# Editing a minibinder against a CopY family regulator

The target is a CopY family transcriptional regulator from Acidobacteriota, or possibly one domain of it.

Target sequence: MLLETKRMWLKSSFGRRKTSLEQLGELETELMERAWAHREVTVRDVYNEMHQRLAYTTLMTTLDRLYRKGLLRRRREGKAYFYSAALTEQQYRESLTGHFFEMVLHDSENSSAILSRFVEAVSETDEEMLEKLDEIVKAKRKKLSRSE

Starting binder sequence: SPLEELYRLAAESFARLFELIEARAREAREAGDPEGERRQADAYAFVERRREAVLGEIQRMIEREARQ

This is the structural model for those sequences.
Amino acid sequence: MLLETKRMWLKSSFGRRKTSLEQLGELETELMERAWAHREVTVRDVYNEMHQRLAYTTLMTTLDRLYRKGLLRRRREGKAYFYSAALTEQQYRESLTGHFFEMVLHDSENSSAILSRFVEAVSETDEEMLEKLDEIVKAKRKKLSRSE
Amino acid sequence: SPLEELYRLAAESFARLFELIEARAREAREAGDPEGERRQADAYAFVERRREAVLGEIQRMIEREARQ
């Protein structure tokens, strides 16, 4: 039964298991989840929590990359960096959705079907996000009117 | 590449929608509300069809660019 399959899907982290992004950014995602779960983390904290599954330098490099991307903040205390999330998990996910929508709007060619289907999905599930997408459109139209 | 970034962002955006559906389904189940749970199953199917179409279209765009 399709409903039973969908219910089993809902019990798992199915977004993470089925998306290609889990394969491309699995470590980065796991580190961000730890940064959202803890007020601050060090490389050593993560190294120990992951039972030394990955090299210390791999974790250090990945945390530094997240810092340089603006997803983490850091402070130095002694010889250690303490990392914390720059955005809440909710803020981060909202920023990704807005960024996606802006990228599709920027590339006008062949984007209509993408926009239509995405907006339909958002309308079904997330009215707050739909309002944010509407504001993005209004802002872009206002810029176009002033330029002309 | 910009198209690969677009694909990643689309997938993450849809993943958030599924997480909302999952949370509402859990709430309906815990409240003993089978009609609420059915509505979330229907929302899941509706959103999944859109996810497949959107990611498929972006993947085709990536493949066209790669042939250049």

All structures and binding outcomes described here are predicted by computation, and none has been measured.

## R8->M

What does R8->M, in the binder's first helix, do to the starting design?

The variant ranks higher and becomes the reference, the best design so far, on which further edits are made. R8 has no stable contact with the target, whereas M8 rests against target F14, as binder A11 now does too. Methionine's flexible, nonpolar chain probably suits that aromatic ring.

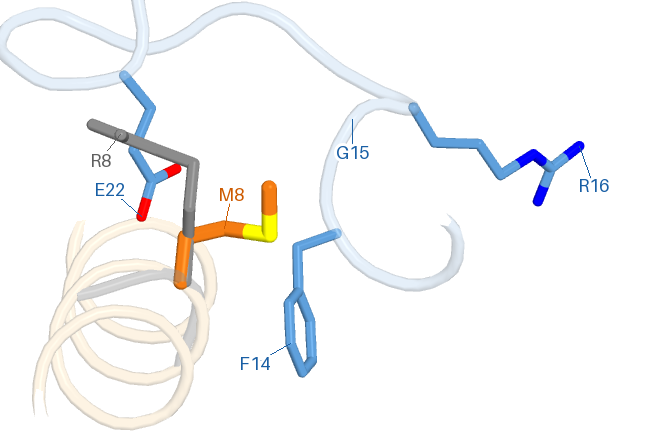
R8->M near target F14, G15, R16 and E22, with the old binder overlaid on the new pose, the old side chain gray, the new one orange and target residues blue. These views use one predicted model apiece and draw its polar contacts as dashes; the text counts only contacts that most of the models share.

## F14->M and I21->T

How does the binder fare with F14->M and I21->T in its first helix?

It ranks far lower than the reference. Binder F14 lies against target F118 and A121, and binder I21 against target T125, but the variant cannot be placed reliably. Giving up an aromatic ring and shrinking a nonpolar side chain could each loosen this packing.

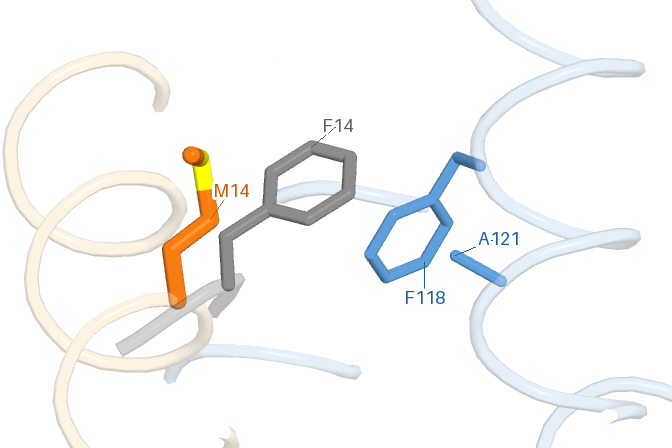
F14->M beside target F118 and A121, with the variant overlaid on the reference pose.

## E5->M and E12->V

What follows when E5->M and E12->V replace acidic residues in the first helix?

The design ranks much lower. In the reference, binder E5 hydrogen-bonds to target H99 and touches M103, while binder E12 forms a salt bridge with target R93. No dependable pose emerges for the variant. Nonpolar replacements cannot reproduce those polar interactions, which may explain the drop.

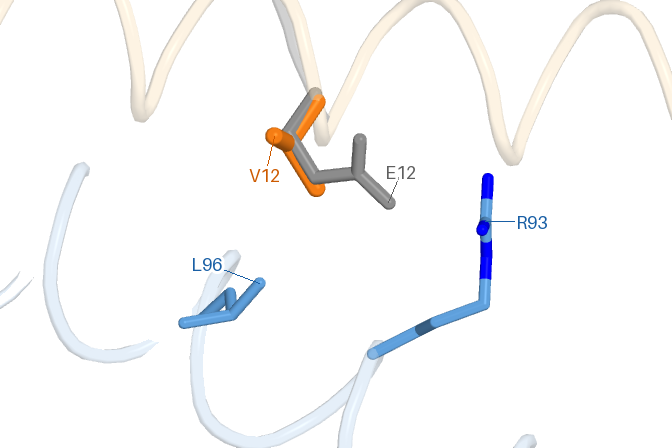
E12->V near target R93 and L96, superimposed on the reference pose.

## L9->Y

Where does the single first-helix edit L9->Y leave the design?

It ranks far lower. Binder L9 nestles among target L96, H99 and F100, and with tyrosine there the binding mode becomes uncertain. The likely reason is that a site fitted by leucine has trouble accommodating a longer, rigid ring tipped with a hydroxyl.

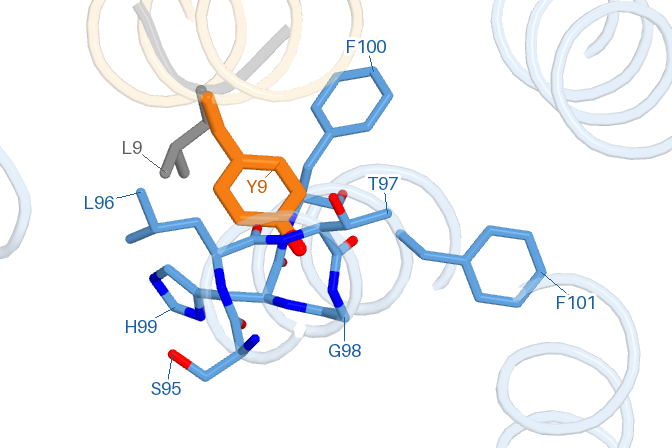
L9->Y on the reference pose, among target residues including L96, H99 and F100.

## E22->Y, F46->N and E57->W

What comes of combining E22->Y in the first helix with F46->N and E57->W in the second?

The combination ranks much lower. In the reference, binder E22 touches target L3 and pairs with target R7, binder F46 lies along target E120 and E124, and binder E57 meets target I114. The variant has no trustworthy pose. A lost salt bridge, lost packing or added bulk could each be responsible.

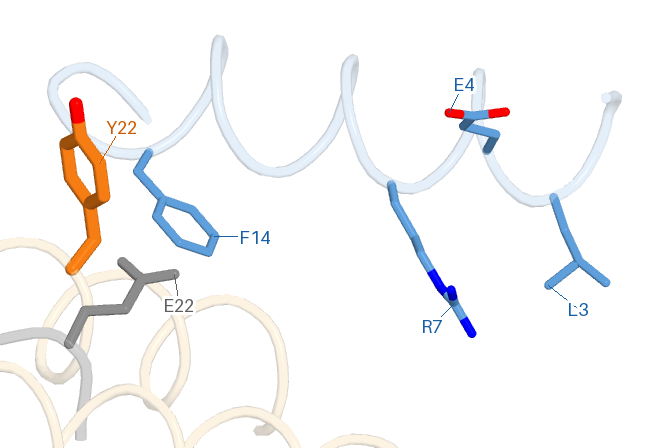
E22->Y with target L3, E4, R7 and F14.

## L3->D, A10->V and E22->N

How do the first-helix edits L3->D, A10->V and E22->N affect the ranking?

Together they rank far lower. Binder L3 has no lasting target contact, A10 sits against target F100, and E22 meets target L3 and R7. The variant's placement is unresolved. Valine might crowd target F100, and neutral asparagine cannot keep the salt bridge to target R7, but neither edit is tested alone.

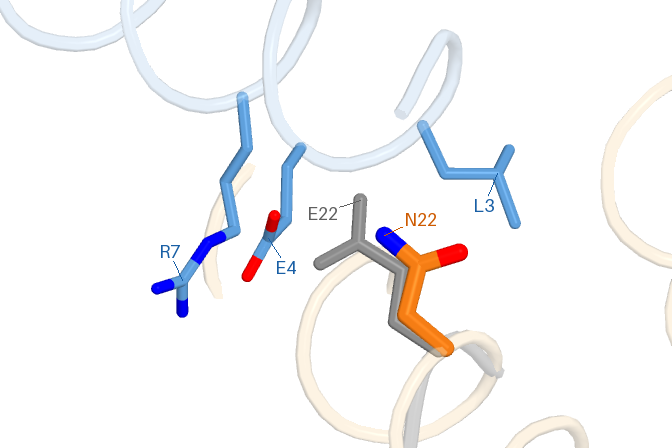
E22->N near target L3, E4 and R7, overlaid on the reference pose.

## E5->N

Does E5->N, near the start of the first helix, move the design up or down?

The variant ranks much lower. Binder E5 reaches target H99 and M103, whereas the N5 design lacks a reliable pose. Asparagine can form hydrogen bonds but is shorter and uncharged. Taken with the earlier methionine variant, this suggests that glutamate's combination of reach and charge matters.

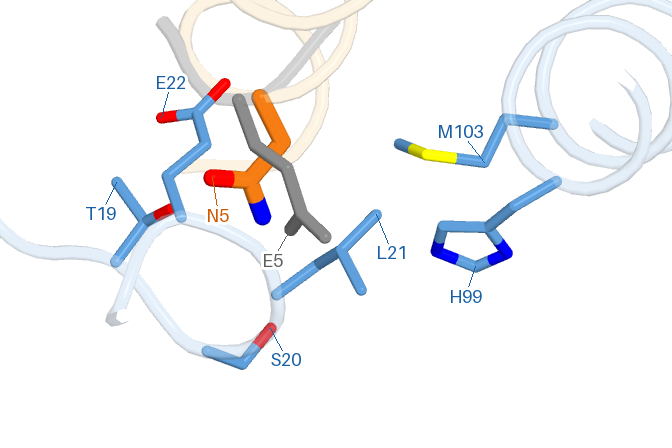
E5->N on the reference pose, with target H99, M103 and T19 through E22.

## E5->A, L20->F and I21->Y

What happens with E5->A, L20->F and I21->Y, all in the first helix?

This variant ranks far lower. Alanine cannot make binder E5's hydrogen bond to target H99. Further along, rings replace binder L20, which touches target T125 and D126, and binder I21, which touches T125. Crowding is plausible, but there is no dependable pose to show it, and losing E5 might be enough.

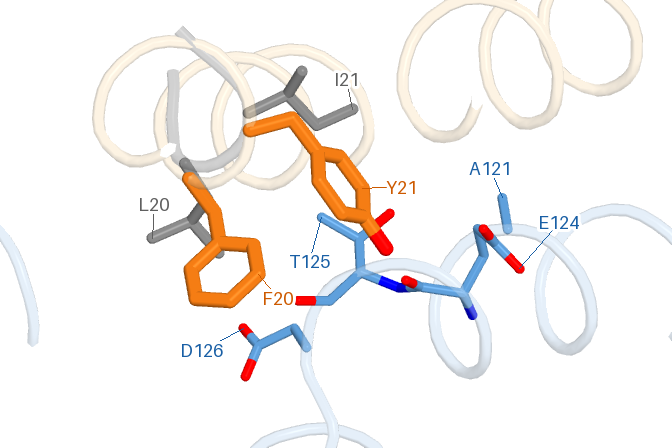
L20->F and I21->Y superimposed on the reference pose near target A121, E124, T125 and D126.

## E4->Y, L9->R and V54->Y

How does a variant with first-helix E4->Y and L9->R and second-helix V54->Y compare?

It ranks much lower than the reference. Before the edits, binder E4 forms a salt bridge with target R17, L9 sits among target L96, H99 and F100, and V54 touches target I114. Afterwards the docking is uncertain. Placing arginine's charge in a largely nonpolar site is a likely cost, though the other edits may contribute.

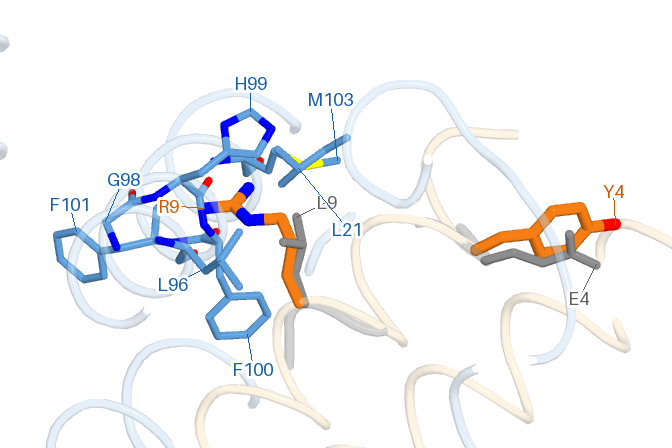
L9->R and E4->Y on the reference pose, with target residues including L96, H99, F100 and M103.

## R16->F and E19->D

What is the effect of pairing R16->F with E19->D in the first helix?

The pair ranks higher, and both edits enter the reference. Binder R16 forms salt bridges with target E94 and D126; F16 instead lies against target Q90, R93 and E94. Binder D19 keeps the salt bridge that E19 makes with target R93.

The ring may gain by covering the carbon-rich stems of those polar side chains, although its share is not isolated. The improvement comes despite binder S13 losing its hydrogen bond to target T97, and binder A11 and Y44 parting from target F14 and K6, respectively.

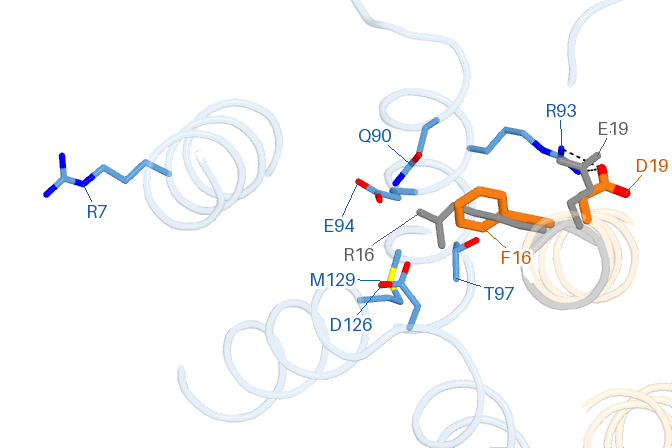
R16->F and E19->D with target residues including Q90, R93, E94 and D126.

## R24->K

Does R24->K, an exchange of basic residues in the first helix, change anything?

Yes, the variant ranks higher, and K24 is carried forward. Both side chains hydrogen-bond to the backbone of target T125, but lysine adds a salt bridge with target D126. Its compact charged tip may be better placed to reach this acid, the former partner of binder R16.

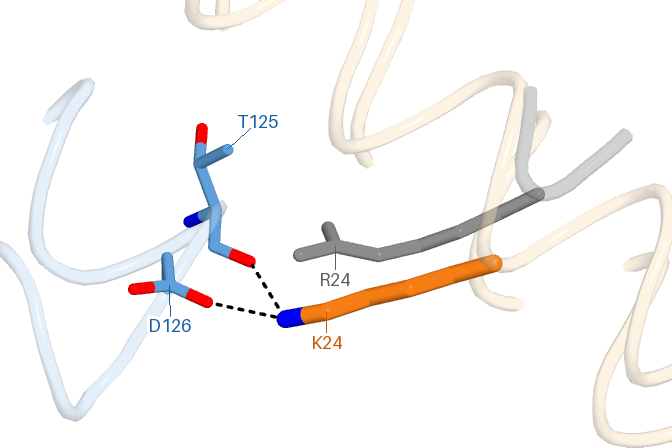
R24->K beside target T125 and D126.

## M8->R, A10->G and A53->E

Where do M8->R and A10->G in the first helix, with A53->E in the second, place the design?

It ranks higher and becomes the reference. Binder E53 keeps alanine's contact with target R117 and adds a salt bridge to it. Binder G10 only grazes target F100, where A10 packs, and binder I58 now meets that ring. Binder position 8 merely brushes target Q23 with either residue, so methionine's earlier advantage may already have faded.

Binder R50 gains packing against target E120 but also approaches the like-charged target R117. E53 may offset that repulsion, though no single edit can take the credit.

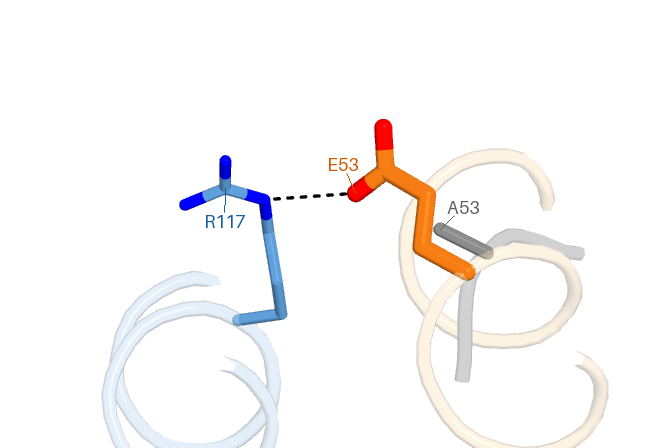
A53->E beside target R117.

## L17->N and K24->R

How does the design respond to L17->N and K24->R in the first helix?

It ranks far lower. Binder L17 packs against target A121, V122 and T125, while N17 retains only T125, adding a hydrogen bond. Binder R24 keeps the backbone bond to T125 but loses the salt bridge with target D126.

Elsewhere, binder E12 loses target R93 and binder F16 loses target Q90 and E94, while new packing appears on target V104 and E124. Reduced nonpolar cover and the reversal of the lysine edit probably both cost something.

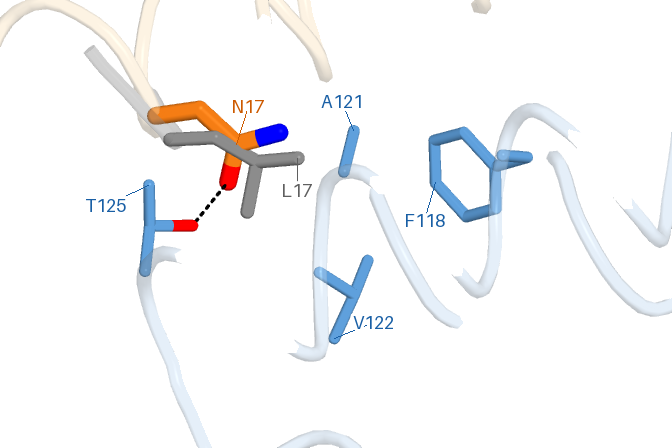
L17->N with target F118, A121, V122 and T125.

## E4->R, L9->D and F16->A

What do the first-helix edits E4->R, L9->D and F16->A produce?

The resulting variant ranks much lower. Binder D9 abandons leucine's contacts with target L96, H99 and F100, and A16 keeps none of phenylalanine's with target Q90, R93 and E94. Binder position 4 has no steady partner either way. The pose shifts, and binder E12 loses its salt bridge to target R93. Removing packing at separate points along the helix plausibly unseats it.

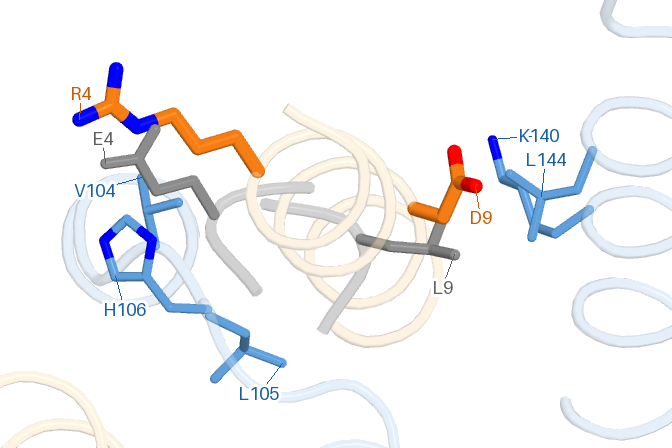
L9->D and E4->R, with the old binder overlaid on the new pose and target V104, L105, H106, K140 and L144 drawn.

## L17->I, L20->Q and I21->T

What happens when L17->I, L20->Q and I21->T alter neighbouring turns of the first helix?

The design ranks far lower. Binder I17 keeps target V122 and T125 but trades A121 for F118. Binder Q20 replaces leucine's packing on target T125 and D126 with a hydrogen bond to D126, and binder T21 scarcely reaches T125, against which I21 rests.

Binder K24 also loses its salt bridge. Fresh contacts of binder S13 with target F100 and binder V54 with target F118 apparently do not compensate. This patch seems to prefer nonpolar cover despite its polar residues.

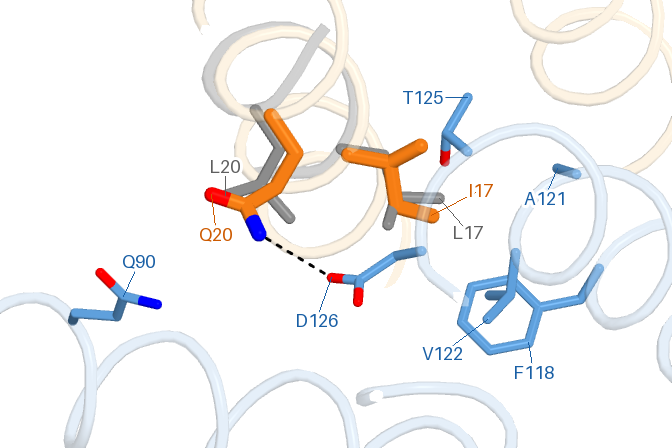
L17->I and L20->Q with target residues including F118, A121, V122, T125 and D126.

## F14->I

How does F14->I, in the binder's first helix, fare by itself?

This edit ranks much lower. Binder F14 packs against target F118 and A121, and with isoleucine no convincing complex is predicted. Since the methionine-containing variant also falls, being nonpolar seems insufficient here: the ring's size and flat shape probably matter.

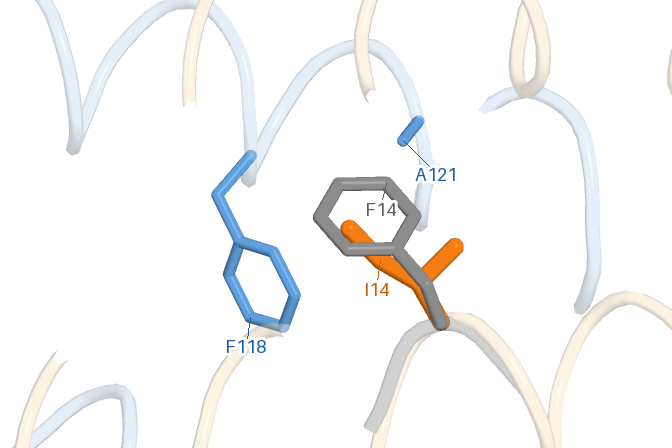
F14->I overlaid on the reference pose beside target F118 and A121.

## L17->F and R64->G

What results from L17->F in the first helix and R64->G in the second?

The variant ranks far lower. Binder F17 keeps target V122 but exchanges A121 and T125 for T97, F118 and M129. Binder G64 loses arginine's faint contact with target N110. Binder E12, S13 and A15 gain contacts, while binder L20 comes away from target T125 and D126.

These mixed changes do not clearly explain so large a drop. The ring may displace binder L20, or glycine may weaken the second helix.

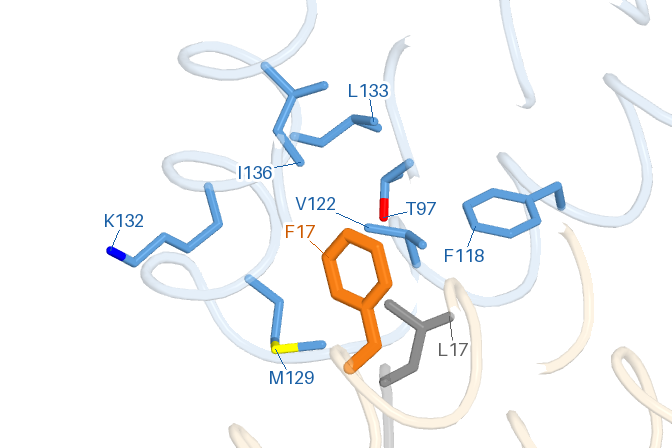
L17->F among target residues including T97, F118, V122 and M129.

## R8->K

Does the first-helix edit R8->K shift the ranking?

No, the variant ranks about level with the reference, which keeps R8. Arginine only skims target Q23, and lysine has no persistent contact. Conserving the charge at the edge of the interface appears to matter little.

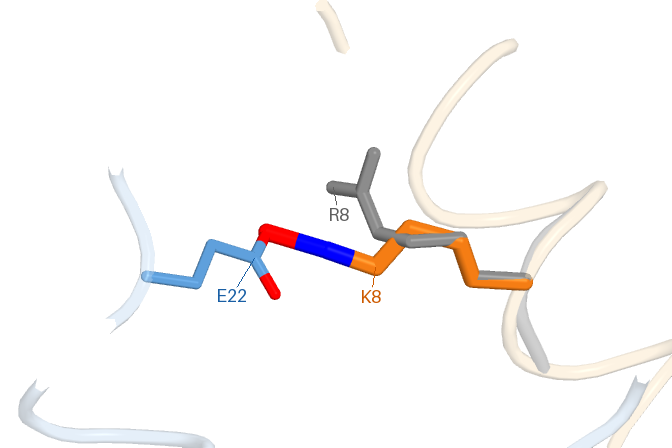
R8->K near target E22, with the old binder overlaid on the new pose.

## What this target wants from a binder

The best design overall carries A10->G, R16->F, E19->D, R24->K and A53->E, with position 8 back at arginine. It ranks far higher than the start, and its interface is predicted with confidence.

Final sequence: SPLEELYRLGAESFAFLFDLIEAKAREAREAGDPEGERRQADAYAFVERRREEVLGEIQRMIEREARQ

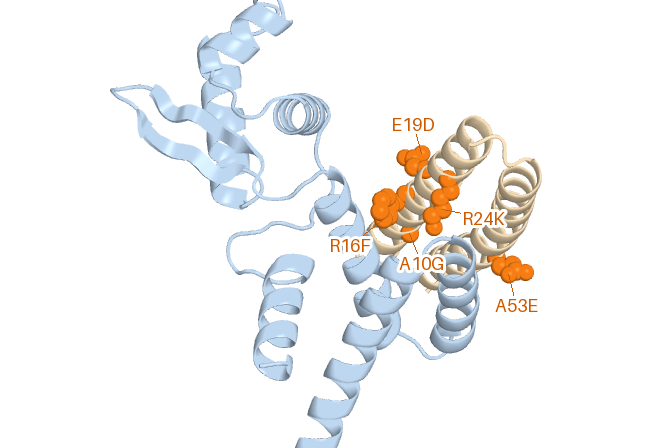
The whole final complex, with the target pale blue, the binder pale orange and side chains that differ from the start as orange spheres.

The predictions favor a nonpolar stripe along the binder's first helix. Binder L6 and L9 cover the region around target F100, binder F14 meets target F118 and A121, and binder L17, L20 and I21 cover the stretch from target A121 to D126. Single edits support leucine at 9 and phenylalanine at 14. The case for aliphatic residues at 17, 20 and 21, a ring at 16 and a small residue at 10 rests on combined edits. On the second helix, binder F46, V47, V54 and I58 add packing.

Around this core, the predictions favor complementary charges: binder E12 and D19 for target R93, K24 for target D126, R50 for target E120 and E53 for target R117. Of these, only K24 is tested alone. Glutamate at binder position 5 is also favored, although it is not among the final design's main contacts.

For predicted binding, it seems best to avoid charge or extra bulk at binder position 9, loss of the ring at 14, and polar or aromatic replacements at 17, 20 and 21. Variants that gain a hydrogen bond at the expense of this packing rank much lower.